# An antibody Fv against centromere protein X

The target is centromere protein X from Otophysi, a group of bony fishes. The site is a mostly helical surface, combining hydrophobic and charged side chains, that takes in the protein's C-terminus.

Target sequence: MAGQEREVVFKKETVSKLLMMFFKDDKSKVSNDTVILMAEMLRIFVIEATRRAIKQAENEDCVGVDLEHVEKILPQLLLDF

Starting Fv: VH: QVQLVQSGAEVKKPGSSVKVSCKASGGSLSNFAVSWVRQAPGQGLEWMGWIHLGAGKTNYAQKFQGRVIITADESSNTAYMELNSLKSEDTAVYYCAKRLTILELFLESLTGRKFDIWGQGTMVTVSS VL: DIVLTQTPLSLPVSLGDQASISCRSSQSLEGLSVYTQLHWYLQKPGQSPKLLIYKVSDRASGVPDRFSGSGSGTDFTLKISRVEAEDLGVYFCSQAVPGESPTFGAGTKLELK

HC and LC mark the binder's heavy and light chains, numbered sequentially along each chain; residues without a prefix are the target's. Every structure and binding outcome here is predicted from modelled complexes, not measured.

## CDR-L1, CDR-L3 and the charged side of the site

With HC L103Y + LC G31V + LC S33Y + LC Y35H, the first mutant is predicted to grip the target far worse than the starting design. Originally, HC Leu103 rests against Met41, while the three LC residues only graze Ile44, Glu48 and Arg51. The mutant has no reliable pose, so crowding by the larger side chains is only a guess.

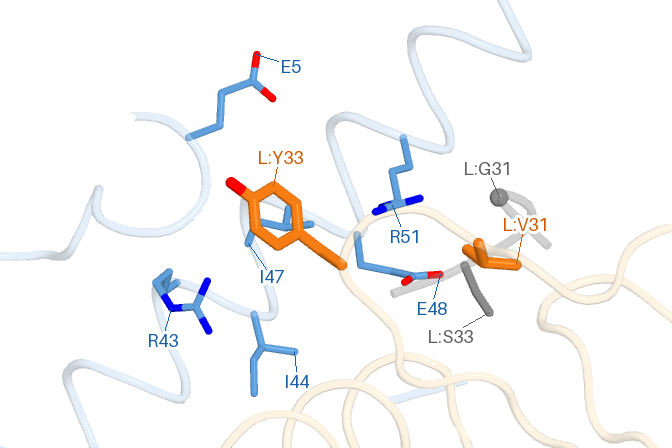
LC S33Y and LC G31V, laid onto the earlier pose near Ile44, Glu48 and Arg51, with old side chains gray, new ones orange and target residues blue. In every panel, a dashed line is a polar contact in that particular model; the text follows the consensus of the predictions, so the two can differ.

For the LC P98Y variant, we'd expect stronger binding than the starting design's. Both side chains lie against Arg52, but tyrosine plausibly offers the arginine a broader face. The LC Gly31 backbone also gains a hydrogen bond to Arg51, while HC Arg99 loses its bond to the Leu79 backbone and HC Ile102 stops packing against Asp80. This becomes the running best.

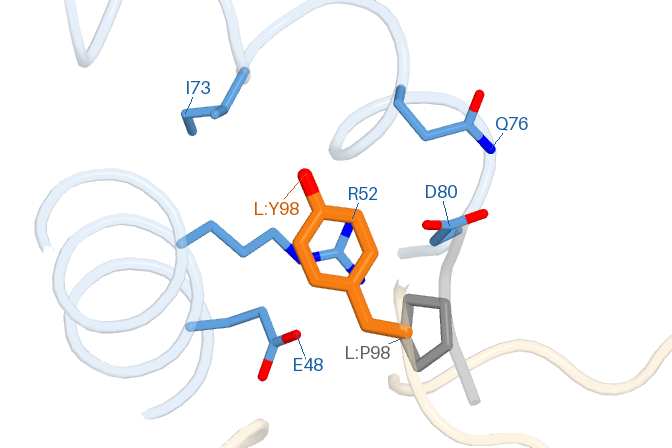
LC P98Y with Glu48, Arg52 and Gln76.

After HC L110R + HC R113E + LC G31D + LC Q37L, the binder shows a predicted gain in affinity over the running best. HC Arg110 trades leucine's contact with Leu37 for a salt bridge to Glu40. LC Asp31 packs against Arg51 and forms a salt bridge in place of glycine's backbone hydrogen bond. The other two positions have no steady contact before or after. Charge pairing is the likely explanation, though no substitution is isolated, and all four carry forward.

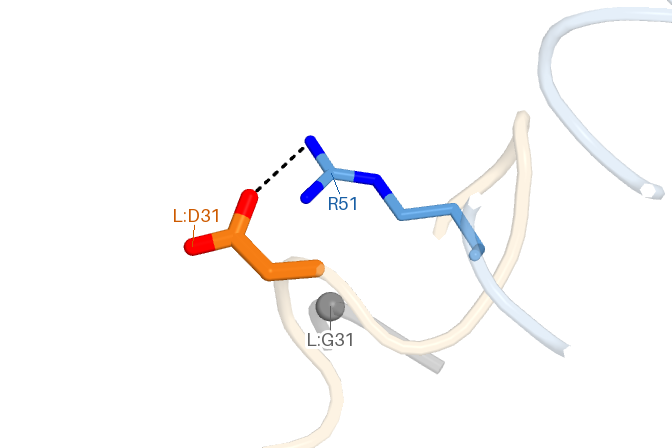
LC G31D beside Arg51.

## CDR-H3 and its neighbours, from Leu37 to the C-terminus

With HC A55I + HC K57Y + HC I102S + LC S33T, predicted affinity falls sharply. In the running best, HC Ala55 and HC Lys57 touch Leu79, and LC Ser33 hydrogen-bonds to Glu48. HC Ile102 packs against Glu48 and Phe81 and makes a backbone hydrogen bond with Asp80. Serine would remove much of that packing, but the mutant has no dependable pose to confirm it.

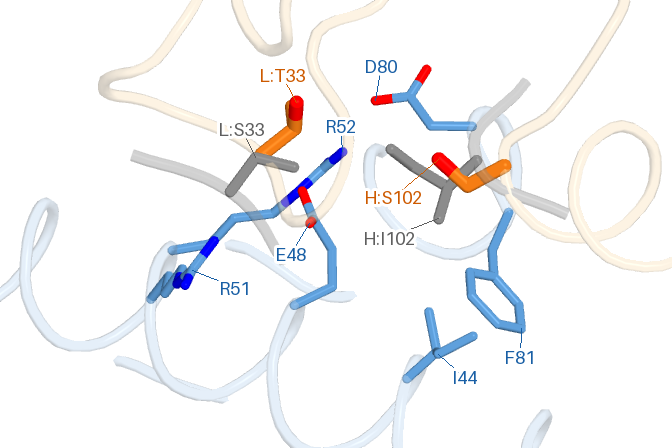
HC I102S and LC S33T with Glu48, Asp80 and Phe81.

With HC L103Y + HC F106Q + HC R110N + LC S33R, the binder is expected to hold the target much less well. The substitutions disturb HC Leu103 on Phe81, the HC Arg110 salt bridge, the LC Ser33 hydrogen bond, and HC Phe106, which covers Leu37, Glu40, Met41 and Ile44. Polar glutamine seems a poor match for that largely greasy patch, although no convincing complex emerges to inspect.

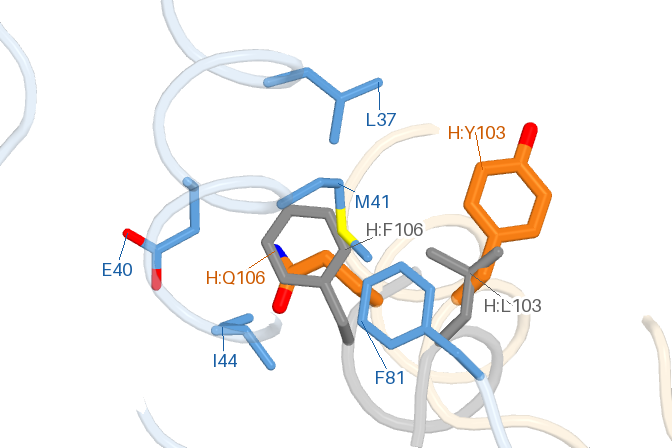
HC F106Q and HC L103Y with Leu37, Met41, Ile44 and Phe81.

For HC R99Y + LC S33P, we'd expect binding far weaker than the running best's. HC Tyr99 still touches and hydrogen-bonds to Asp80, but cannot form arginine's salt bridge. LC Pro33 gives up the hydrogen bond to Glu48, and neighbouring LC Val34 loses its hold on Ile44, Ile47 and Glu48. New contacts from LC Leu32 to Arg51 and LC Tyr35 to Ile47 suggest a shifted loop. Either substitution could be responsible.

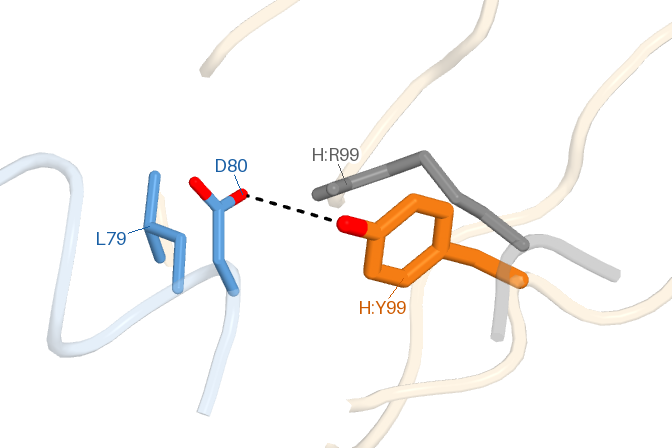
HC R99Y with Leu79 and Asp80.

After HC L103Y + HC F106A, the model predicts a clear loss in affinity. HC Tyr103 keeps leucine's contact with Phe81, adding a backbone hydrogen bond there and packing on Met41. HC Ala106, however, reaches only Met41, leaving Leu37, Glu40 and Ile44 without the ring's cover. Losing the phenylalanine is the likelier cost, though neither change is tested alone.

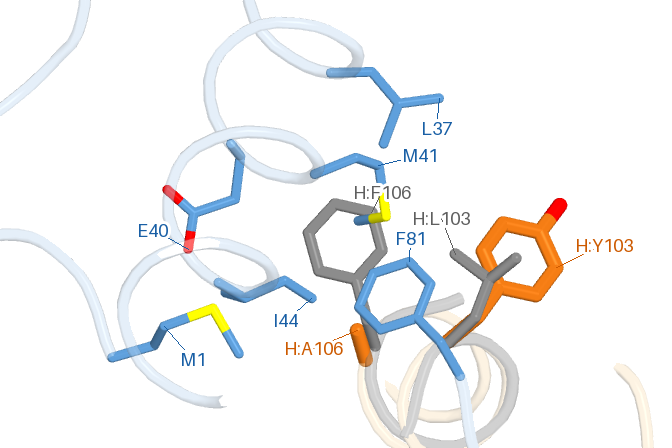
HC F106A and HC L103Y with Leu37, Glu40, Met41, Ile44 and Phe81.

## The rim of the interface

With HC S30N, predicted affinity stays about where it was. Neither serine nor asparagine makes steady contact from this CDR-H1 position, and the running best keeps serine.

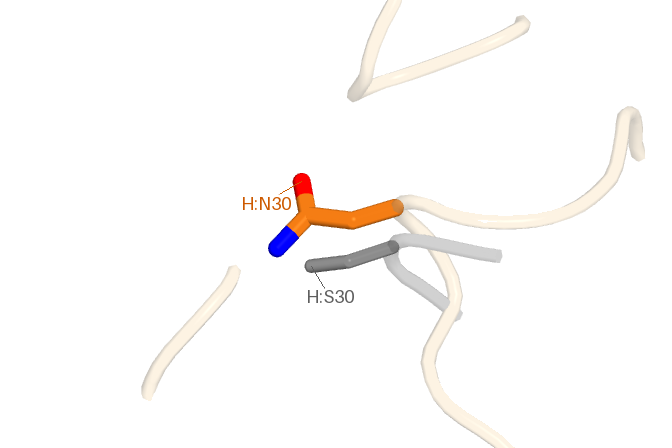
HC S30N, with the old binder laid onto the new pose and no target residue close enough to draw.

With HC K57A + HC T58A, the modelled binder grips about as well as the running best. Position 57 loses its contact with Leu79, position 58 has none to lose, and the HC Ile102 backbone bond to Asp80 disappears. Those contacts appear dispensable in this background. The pair is not carried forward.

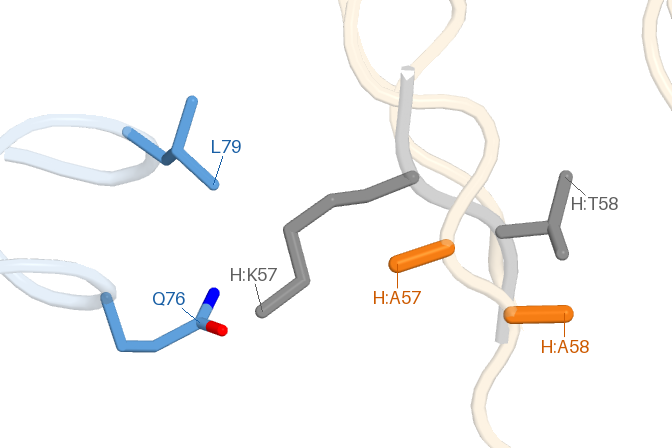
HC K57A and HC T58A near Gln76 and Leu79.

For LC E30S, we'd expect binding on par with the running best's. Unlike adjacent LC Asp31, neither residue engages the target, which may be why this charge matters little. Glutamate stays.

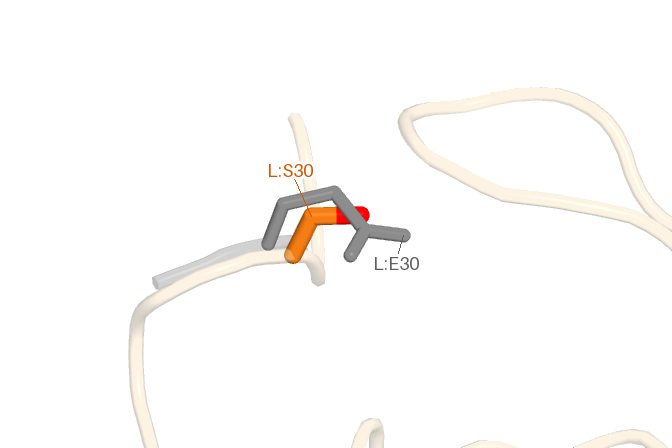
LC E30S, with no target residue close enough to draw.

## CDR-H3 and CDR-L1 around Ile44 and Glu48

After HC T101R + HC I102R + LC V34D + LC D58E, the binder shows a large predicted loss in affinity. HC Thr101 normally packs against Asp80 and Phe81 and hydrogen-bonds to the Phe81 backbone, beside HC Ile102. LC Val34 sits on Ile44, Ile47 and Glu48, while LC Asp58 makes no steady contact. No trustworthy pose results. Burying charges here, particularly an aspartate next to Glu48, is plausibly expensive.

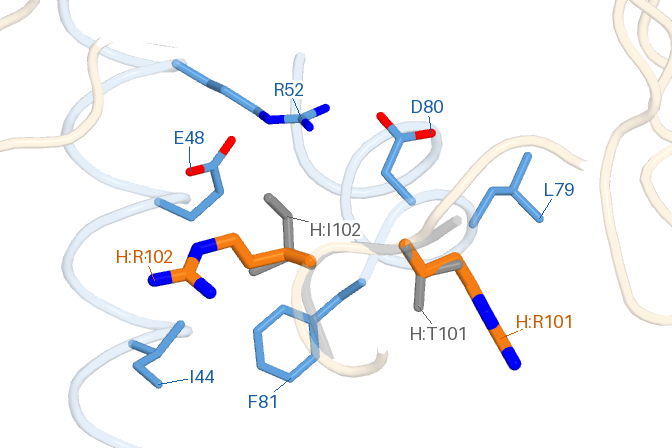
HC I102R and HC T101R with Glu48, Asp80 and Phe81.

With HC K57S + HC L103I + HC F106L + LC D31W, computed affinity drops steeply. The changes remove the aspartate that pairs with Arg51, shorten the side chain touching Leu79, and reshape those on Phe81 and the Leu37 patch. Keeping HC 103 and HC 106 hydrophobic does not save this combination, and without a credible pose the cause stays open.

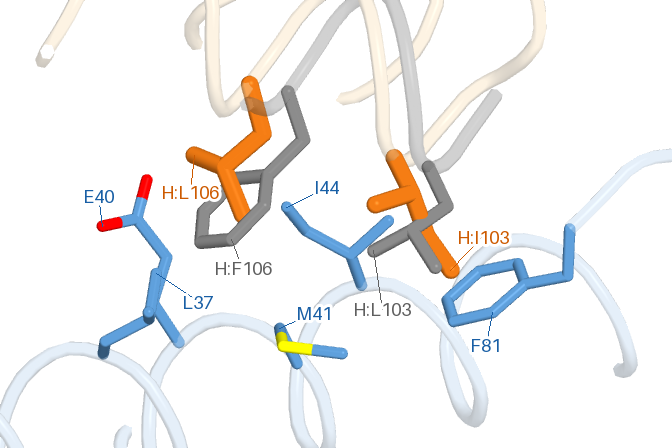
HC F106L and HC L103I with Leu37, Met41, Ile44 and Phe81.

## CDR-L3 and CDR-H1

With LC A96D + LC S101P, the binder is predicted to grip the target better. Neither position has steady target contact before or after, though HC Arg110 now packs against Leu37. Proline might stiffen CDR-L3, but the contacts don't really explain the gain. Both substitutions join the running best.

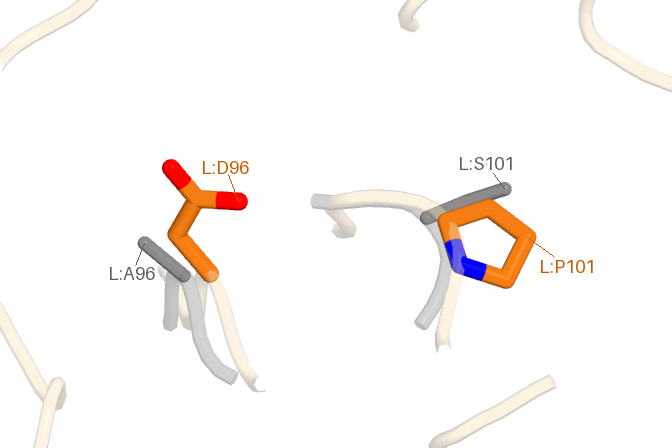
LC A96D and LC S101P, with no target residue close enough to draw.

For HC S30N in this new background, we'd expect binding to match the running best's. Again neither residue engages the target, and serine is retained.

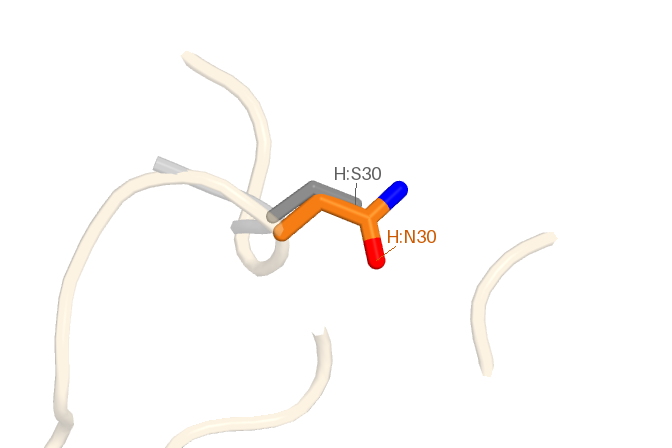
HC S30N, with no target residue near enough to be shown.

## The CDR-H3 stretch along Asp80 and Phe81

After HC K57G + HC I102E + HC L103G + LC V34I, predicted affinity lies far below the running best's. By now HC Lys57 hydrogen-bonds to Gln76 as well as touching Leu79, and HC Leu103 packs against Met41 and Phe81, with a backbone bond to the latter. LC Val34 still rests on Ile44 and Ile47. Glycine would strip side-chain contacts, and HC Glu102 could be repelled by Glu48 and Asp80, but the pose is too uncertain to tell.

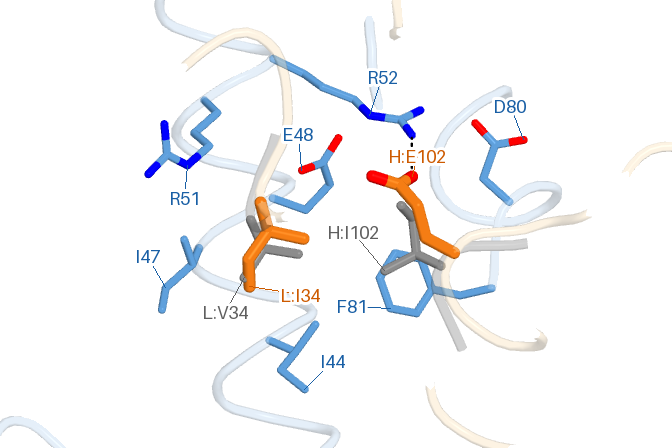
HC I102E and LC V34I with Ile44, Ile47, Glu48 and Asp80.

With HC R99K + HC T101I + HC I102N + HC L103F, expected affinity falls a long way. These positions supply the Asp80 salt bridge and the close fit around Phe81. Lysine keeps the charge but alters its geometry, isoleucine lacks threonine's hydroxyl, asparagine is polar, and phenylalanine adds bulk. Any could contribute, as the mutant settles into no reliable pose.

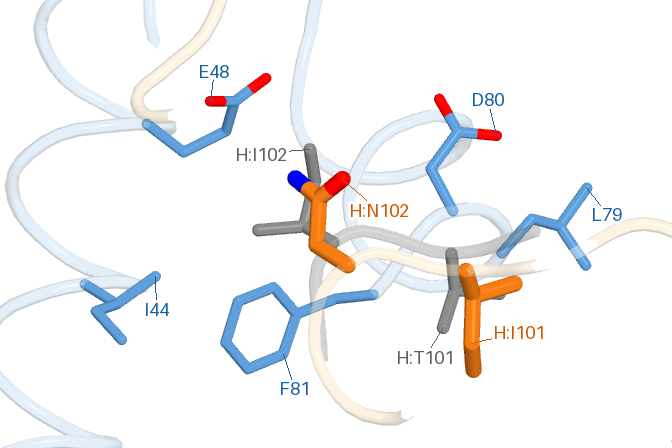
HC I102N and HC T101I with Glu48, Asp80 and Phe81.

## What the target wants

The best design overall carries HC L110R + HC R113E + LC G31D + LC Q37L + LC A96D + LC P98Y + LC S101P. It is predicted to bind far better than the start, with moderate confidence in the modelled interface.

Final Fv: VH: QVQLVQSGAEVKKPGSSVKVSCKASGGSLSNFAVSWVRQAPGQGLEWMGWIHLGAGKTNYAQKFQGRVIITADESSNTAYMELNSLKSEDTAVYYCAKRLTILELFLESRTGEKFDIWGQGTMVTVSS VL: DIVLTQTPLSLPVSLGDQASISCRSSQSLEDLSVYTLLHWYLQKPGQSPKLLIYKVSDRASGVPDRFSGSGSGTDFTLKISRVEAEDLGVYFCSQDVYGEPPTFGAGTKLELK

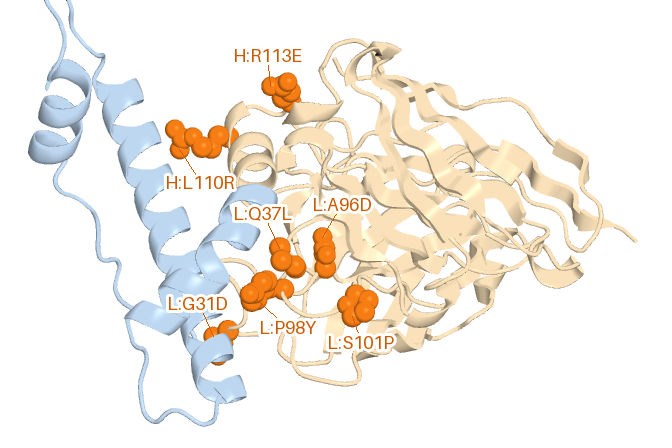
The final complex, with the target pale blue, the binder pale orange and side chains that differ from the start as orange spheres.

The predictions favor keeping the CDR-H3 core: HC Arg99 paired with Asp80, HC Thr101 hydrogen-bonded to the Phe81 backbone, hydrophobic HC Ile102 and HC Leu103 against Phe81, and aromatic HC Phe106 over Leu37 and Ile44. HC Arg110 belongs to a favorable combination, although the final model shows it on Leu37 without the Glu40 salt bridge.

On the light chain, they favor small, polar LC Ser33 at Glu48, compact LC Val34 on Ile44 and Ile47, and acidic LC Asp31 facing Arg51. Aromatic LC Tyr98 on Arg52 is the only gain traced to a single substitution; in the final model it also touches Gln76 and makes a backbone hydrogen bond to Lys55. HC 30, HC 57, HC 58 and LC 30 tolerate some change.

The models argue against shrinking HC Phe106, putting polar or charged side chains at HC 102, and disturbing LC 33 and LC 34. Those warnings all come from combined substitutions, so they say more about each region than about any single residue.